# Designing a nanobody against an actinomycete DUF6176 protein

Target, a DUF6176 family protein from Actinomycetes (possibly a single domain): MRVELTRFRVQAGKQEEVAEWMEFLRSHMEAVQETLEPEQMYVETIFSETLDGIDYLYWYSVRGEGGTDLYESSHWLDAKHIEFWKSCIDPAFTPVDLTAQVTMMPARVIDSMHPLPQKQSPGSLPERKH

Starting nanobody: DVQLVESGGGLVQPGGSLRLSCAASGRIFIIPLMGWFRQAPGKEREFVVAIDWDGNTKDAVSLEGRFTISRDNAKNTVYLQINSLRPEDTAVYYCASSGGFDEDLVEPGSYWWYWGQGTLVTVSS

Here is the predicted structure of the unmutated complex.
Amino acid sequence: MRVELTRFRVQAGKQEEVAEWMEFLRSHMEAVQETLEPEQMYVETIFSETLDGIDYLYWYSVRGEGGTDLYESSHWLDAKHIEFWKSCIDPAFTPVDLTAQVTMMPARVIDSMHPLPQKQSPGSLPERKH
Amino acid sequence: DVQLVESGGGLVQPGGSLRLSCAASGRIFIIPLMGWFRQAPGKEREFVVAIDWDGNTKDAVSLEGRFTISRDNAKNTVYLQINSLRPEDTAVYYCASSGGFDEDLVEPGSYWWYWGQGTLVTVSS
Repeated sequence: MRVELTRFRVQAGKQEEVAEWMEFLRSHMEAVQETLEPEQMYVETIFSETLDGIDYLYWYSVRGEGGTDLYESSHWLDAKHIEFWKSCIDPAFTPVDLTAQVTMMPARVIDSMHPLPQKQSPGSLPERKH
Repeated sequence: DVQLVESGGGLVQPGGSLRLSCAASGRIFIIPLMGWFRQAPGKEREFVVAIDWDGNTKDAVSLEGRFTISRDNAKNTVYLQINSLRPEDTAVYYCASSGGFDEDLVEPGSYWWYWGQGTLVTVSS
């Protein structure tokens, strides 16, 4: 299990575009969920903050080991997502990758974190108890 | 968050060709731009070529089109084809990624967010 948190800076004056981006994700949740399974993404949450007049987005995730990166089945969603990314995220600010120290959750939640059955590929993780 | 792994470096003869690969993993949708830099012994790292998600490319004018970038989005991999290799092309080649495609690509500063470990290309007879 891999827990990640990354801070990105928003370009000045892009508050409305960020709001549109977040509404796009909320209104297409079924398509979003389809992109999460191949990545073994169990949780993905986006937080926002305004600090000293500058907007930031925080990308929090909990992933399983050995997940593959998504591409094929969700390309229309990815294309729109990249458009928002290019419009909203400040590329001159190097993202800050925070180090996870401790992750605490009930055993029943950990037990639910396993990949759905899929075609076997070289280096696939062992099957987990459901 | 994003990992880049280069491969394909080695020893080649002048006039030869070589193809380098860079496989990306992690949150690759946050890095729609990928590119190559190189660093010869005793020199600063210099821009070679970049490609965005849509396939648009930009290369260093001084390399006269001998360096071609391509990408395979299904494999999250970019390739660097190097043709007509010269001894001065001897360098460590680094894959890099960024969240934007902008006119300041030639600088390896904060605009390039993630870097691979590099792969050595040696051009000698």

The site on the target comprised strands bearing F8, E44 and W59, a helix bearing H81, I82, W85 and K86, and loops including G67–S73 and I89–D97. All structures and outcomes here are computed predictions, and none rests on a binding measurement.

Numbering is sequential along each chain and follows no antibody scheme. Residues below belong to the nanobody unless labelled as the target's. Each candidate was made from, and compared with, the best design so far, called the template.

## CDR1 and CDR3 at the target helix

Candidate 1 combined I28G and P32W, and the modelled interface improved, making it the template. Glycine gave up the contact of I28 with target D69, while position 32 moved from target I82 to K86, whose long aliphatic stem can support an aromatic ring. The G99 backbone gained a hydrogen bond to target W85. These gains apparently outweighed contacts lost by R27 and W53.

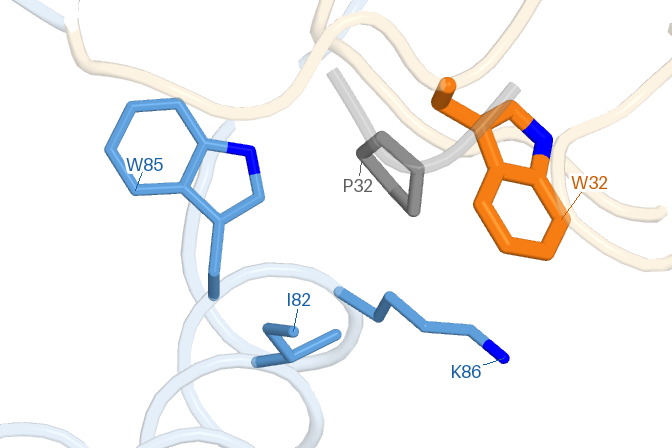
P32W beside target I82, W85 and K86, with the old side chain gray, the new one orange and target residues blue. These views use one predicted model apiece and draw its polar contacts as dashes; only those that persist from model to model count as bonds in the text.

Candidate 2, with R27F, W32D and G99I, underperformed badly in silico and was discarded. D32 formed a salt bridge with target K86, but F27, like the arginine before it, only grazed the target. I99 reached target I89 at the expense of the backbone bond to W85, the pose shifted, and F101 left target K86. An attractive charge pair was not enough to carry the combination.

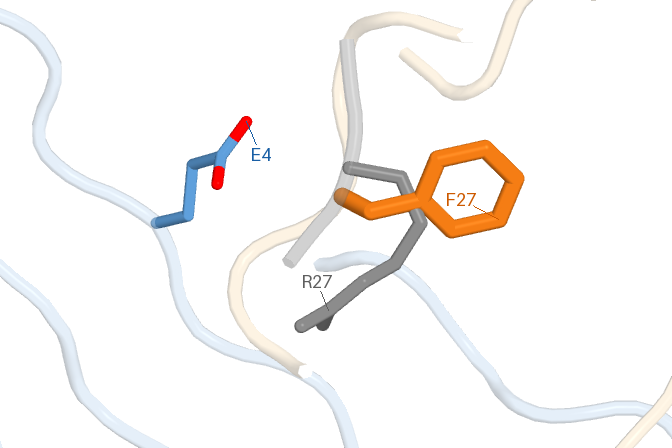
R27F near target E4.

With I31V, G99Y and Y111L, candidate 3 was far inferior by the score and was dropped. In the template, I31 lay against target Y71, G99 bonded to target W85, and Y111 covered target P91 and A92. The candidate could not be placed reliably, so the damage could not be traced to particular contacts.

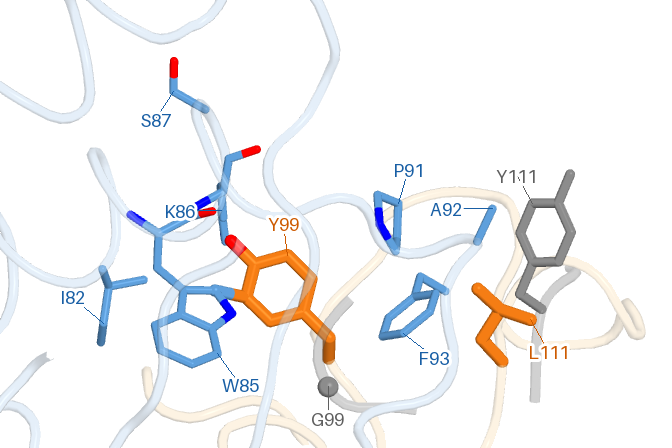
G99Y and Y111L amid target W85, K86, P91 and A92.

Predicted affinity increased with F29E and I31M, and candidate 4 became the template. F29 had touched target F8 and W85; glutamate kept only W85. Position 31 exchanged target Y71 for a glancing approach to D69, while W113 gained target T94. The thinner contacts at the mutated positions did not readily explain the improvement.

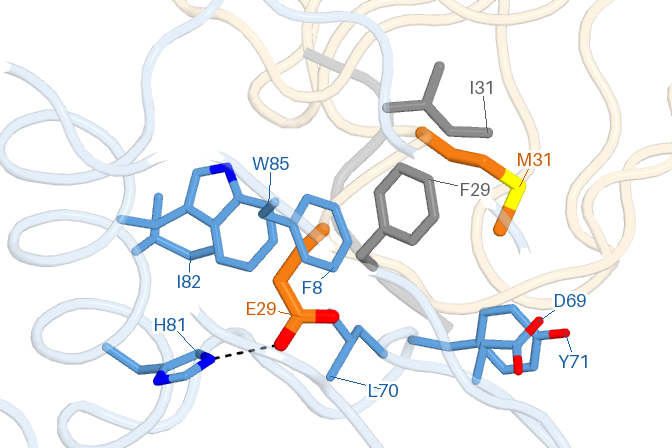
F29E and I31M with target F8, D69, Y71 and W85.

Candidate 5 restored the phenylalanine through E29F and added S98G; the modelled interface deteriorated, and the template stood. Position 29 turned from target W85 to F8, and I30 lost its own contact with F8. The pose shifted, breaking hydrogen bonds from G99 to target W85 and from Y114 to target D97. Position 98 made no lasting contact in either form, though glycine might have loosened the loop.

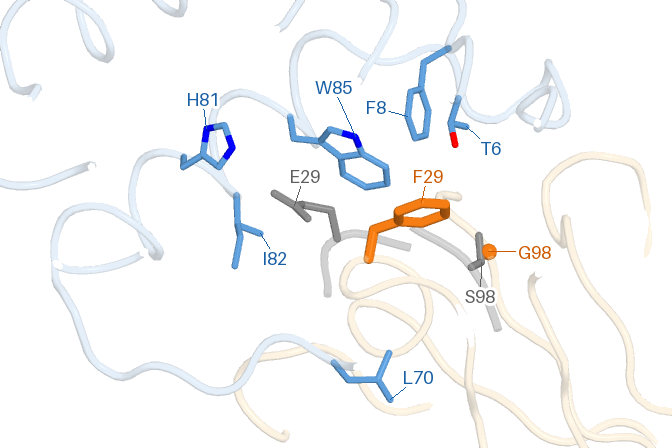
E29F and S98G, with target F8, H81 and W85.

Candidate 6 introduced I30W and G99W and was rejected after a large decrease in predicted affinity. W30 left target F8 for W59 and W85, and W99 spread over target W85, K86 and P91. However, the backbone bond at position 99 disappeared, as did the E29 contact with target W85. The added bulk may have crowded out better interactions around the helix.

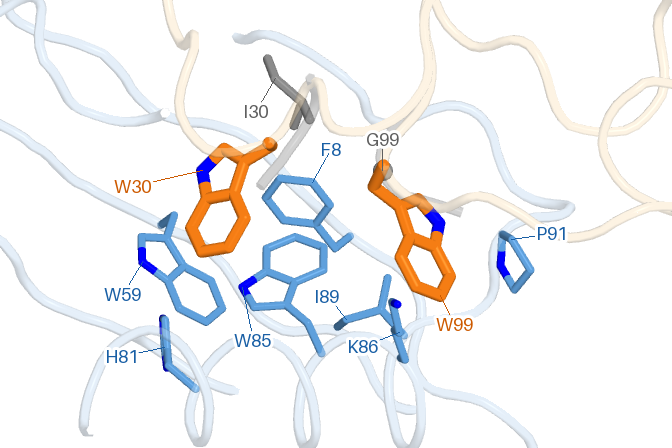
I30W and G99W among target F8, W59, W85 and P91.

## Between the helix and the target's Y71 loop

Candidate 7 carried I30S, W32M and W53F, outperformed the template by a wide margin in silico, and replaced it. Serine largely withdrew from target F8, while position 32 moved from target I82 to Y71 and W85. F53 in CDR2 settled against target Y71, S73 and I82, where tryptophan had only brushed the loop. E29 also reached target Y71, and framework R71 hydrogen-bonded to that tyrosine's backbone. Smaller side chains plausibly allowed a closer fit, although no single mutation could be credited.

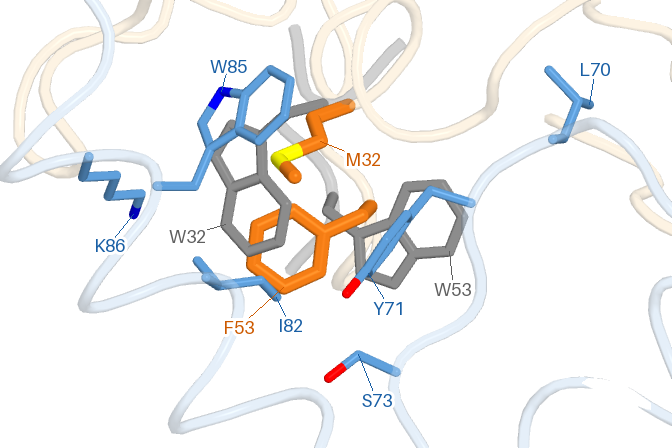
W53F and W32M with target Y71, S73, I82 and W85.

M31L and M32G made candidate 8 far inferior by the score, and it was set aside with no dependable pose. M31 had rested on target D69 and L70, and M32 on target Y71 and W85. Glycine cannot supply that nonpolar surface, and branched leucine may have fitted less easily than flexible methionine.

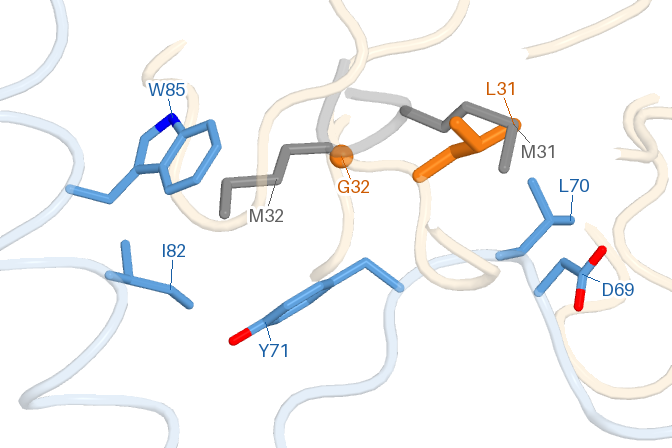
M32G and M31L laid onto the template's pose, near target D69, L70, Y71 and W85.

## Aromatic and charged contacts across the site

Candidate 9 paired E103Y with W113F; predicted affinity decreased sharply, and neither was kept. E103 had merely skimmed target K86, whereas W113 nestled among target F8, W85, P91, T94 and P95 and hydrogen-bonded to the P91 backbone. No reliable pose emerged. Phenylalanine's smaller ring and lack of an indole NH made W113F the likelier cause.

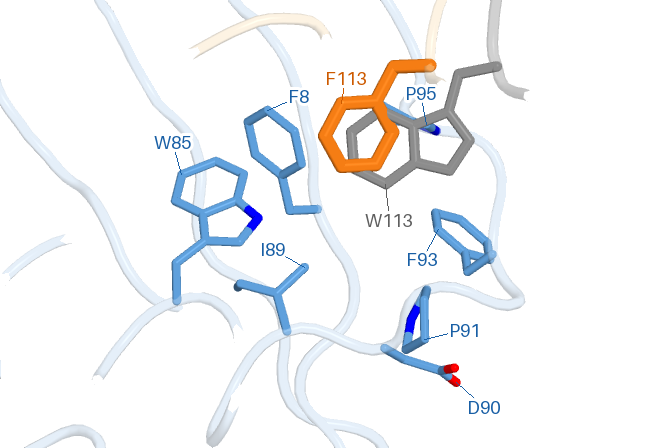
W113F among target F8, W85, P91 and P95.

Candidate 10, bearing E29Y and F53W, underperformed in silico and was not retained. Y29 preserved the glutamate's hydrogen bond to target H81 and escaped its like-charge proximity to target E44, but traded target Y71 for I82. W53 lost target S73. The R27 salt bridge to target E44 and the G26 backbone bond to target D69 also vanished, suggesting that the larger rings displaced CDR1.

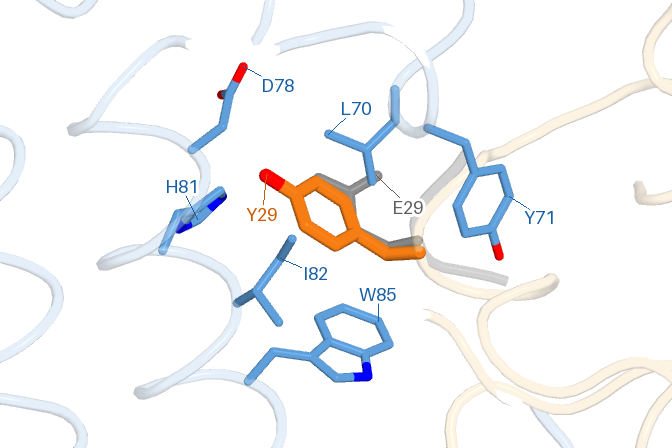
E29Y beside target Y71, H81, I82 and W85.

The modelled interface deteriorated severely with R27V and M34I, so candidate 11 was abandoned. R27 had lain against target F8 and W59 while pairing with E44, and M34 had reached target L70. The pose was too uncertain to interpret, but valine offers neither arginine's reach nor its charge.

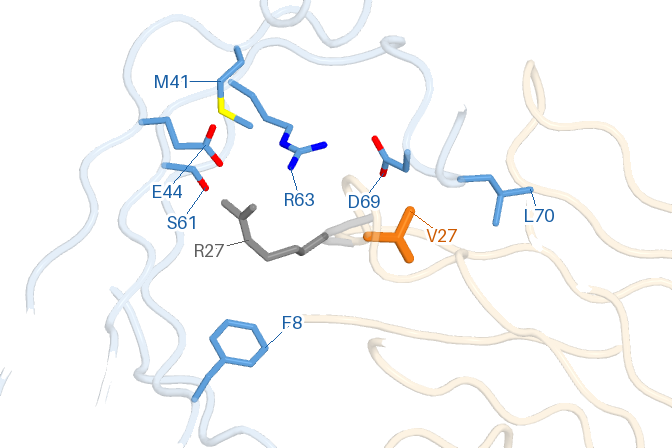
R27V laid onto the template's pose, near target F8, E44 and R63.

Candidate 12, with R27K and G100E, was likewise far inferior by the score and was discarded without a trustworthy pose. Lysine kept the charge but lacked the flat guanidinium group that suits aromatic neighbours. Glutamate, meanwhile, added bulk and charge where G100 had just approached target P91. Either could have been responsible.

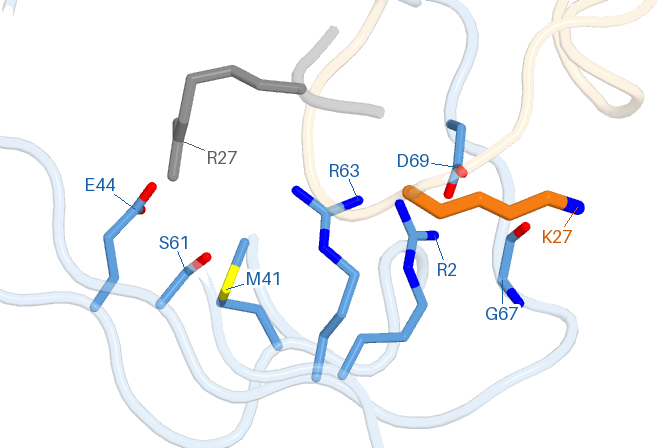
R27K laid onto the template's pose, near target E44, S61 and R63.

G28Y and M32F left predicted affinity essentially unchanged in candidate 13, and the template stayed. Y28 engaged target E39 and Y71, while F32 held target W85 but exchanged Y71 for I82. E29 and R71 lost target Y71, and M34 lost target L70, so gains and losses seemed to cancel.

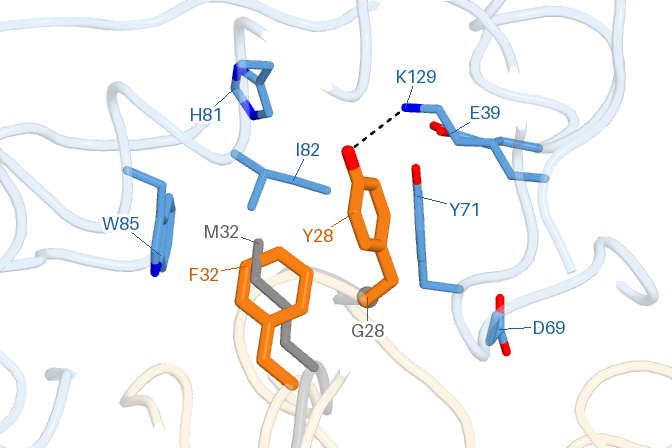
G28Y and M32F with target E39, Y71, I82 and W85.

Candidate 14 combined E29Y, M31R and M32I, underperformed in silico, and was passed over. R31 formed a salt bridge with target D69, which M31 had simply touched, and a backbone bond to target Y71. However, I32 left target Y71 and W85 for K86, and Y29 lay on the helix without bonding to target H81. As in candidate 10, tyrosine at 29 coincided with loss of the G26 and R27 polar contacts.

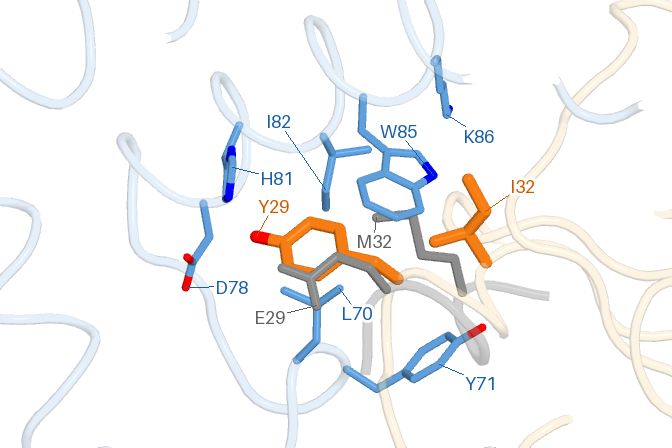
E29Y and M32I near target L70, H81, W85 and K86.

## The target's proline loop and the rim

With F53T, Y111H and W113F, the modelled interface of candidate 15 deteriorated greatly, and the template was kept. All the mutations shrank aromatic side chains: F53 had faced target Y71 and I82, while Y111 and W113 met target P91. Rings stack well against proline, so lost surface was a plausible cause, though no pose was secure enough to show it.

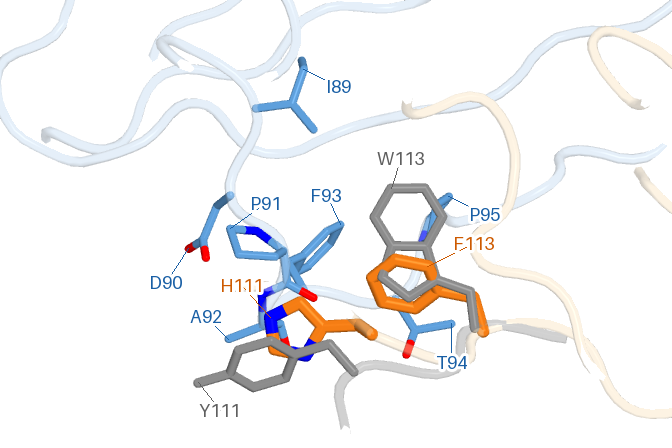
W113F and Y111H laid onto the template's pose, beside target P91, A92 and P95.

Predicted affinity decreased with G26H and E103Q, and candidate 16 was not adopted. H26 touched target R63 but lost the glycine's backbone bond to target D69, and Q103 lost the faint contact with target K86. The pose shifted, separating R27 from target F8 and E44. A side chain at 26 may have disturbed the neighbouring arginine.

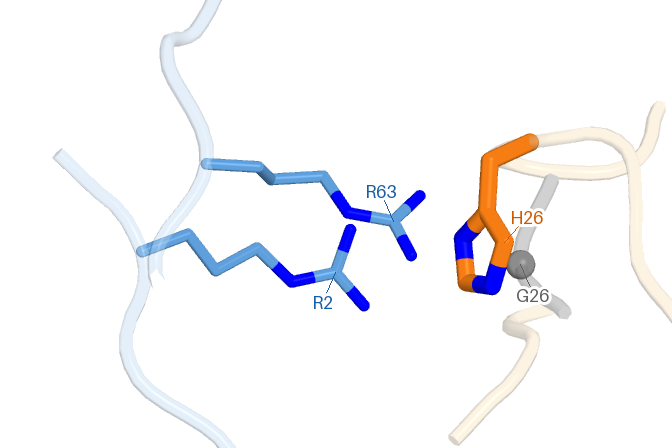
G26H near target R2 and R63, with the template laid onto the new pose.

Candidate 17 carried D54N, G100F and W113Q and was far inferior by the score, leaving the template in place. It could not be positioned with confidence. D54 and G100 had only skirted target S73 and P91, respectively, so suspicion fell mainly on W113Q: glutamine can donate a hydrogen bond but cannot replace a broad aromatic face.

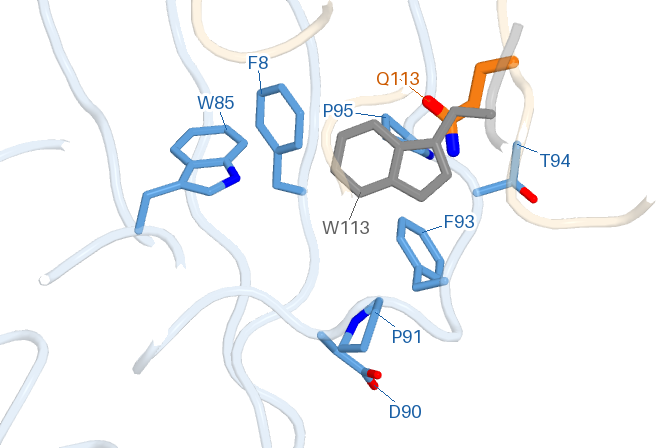
W113Q among target F8, W85, P91 and P95.

## What the target wants from a binder

Candidate 7 was the best design overall, far superior to the start by the score and with a confidently modelled interface. It carried I28G, F29E, I30S, I31M, P32M and W53F.

Final sequence: DVQLVESGGGLVQPGGSLRLSCAASGRGESMMLMGWFRQAPGKEREFVVAIDFDGNTKDAVSLEGRFTISRDNAKNTVYLQINSLRPEDTAVYYCASSGGFDEDLVEPGSYWWYWGQGTLVTVSS

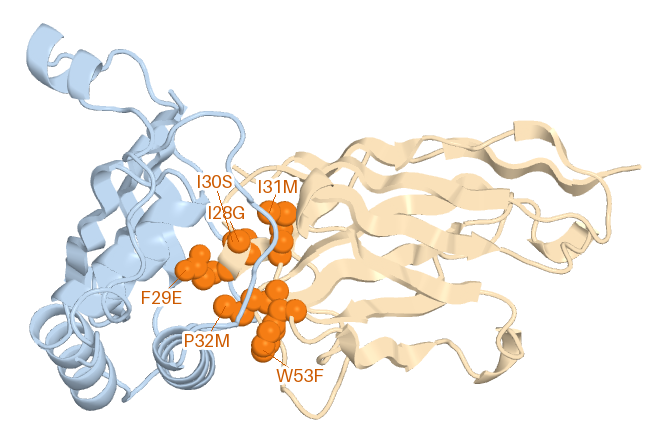
The final complex, with the target pale blue, the nanobody pale orange and side chains that differ from the start as orange spheres.

The predictions favored tryptophan at 113, between target F8, W85 and the proline loop, with Y111 over target P91 and A92. In CDR1 they favored arginine at 27 for target F8, W59 and E44, glutamate at 29 for target H81 and W85, and a small residue at 30. Flexible methionines at 31, 32 and 34 and phenylalanine at 53 suited the surface from target L70 and Y71 to the helix, although a pair of aromatics at 28 and 32 was tolerated. Glycines at 26 and 99 supplied backbone hydrogen bonds, and framework R71, N73 and N76 bonded to the target's Y71 loop.

The predictions disfavored replacing W113 or R27, enlarging G26, G99 or G100, returning an aromatic to 29, and gaining a salt bridge at the cost of established contacts. Because every candidate carried several mutations, these preferences remained inferences from combinations.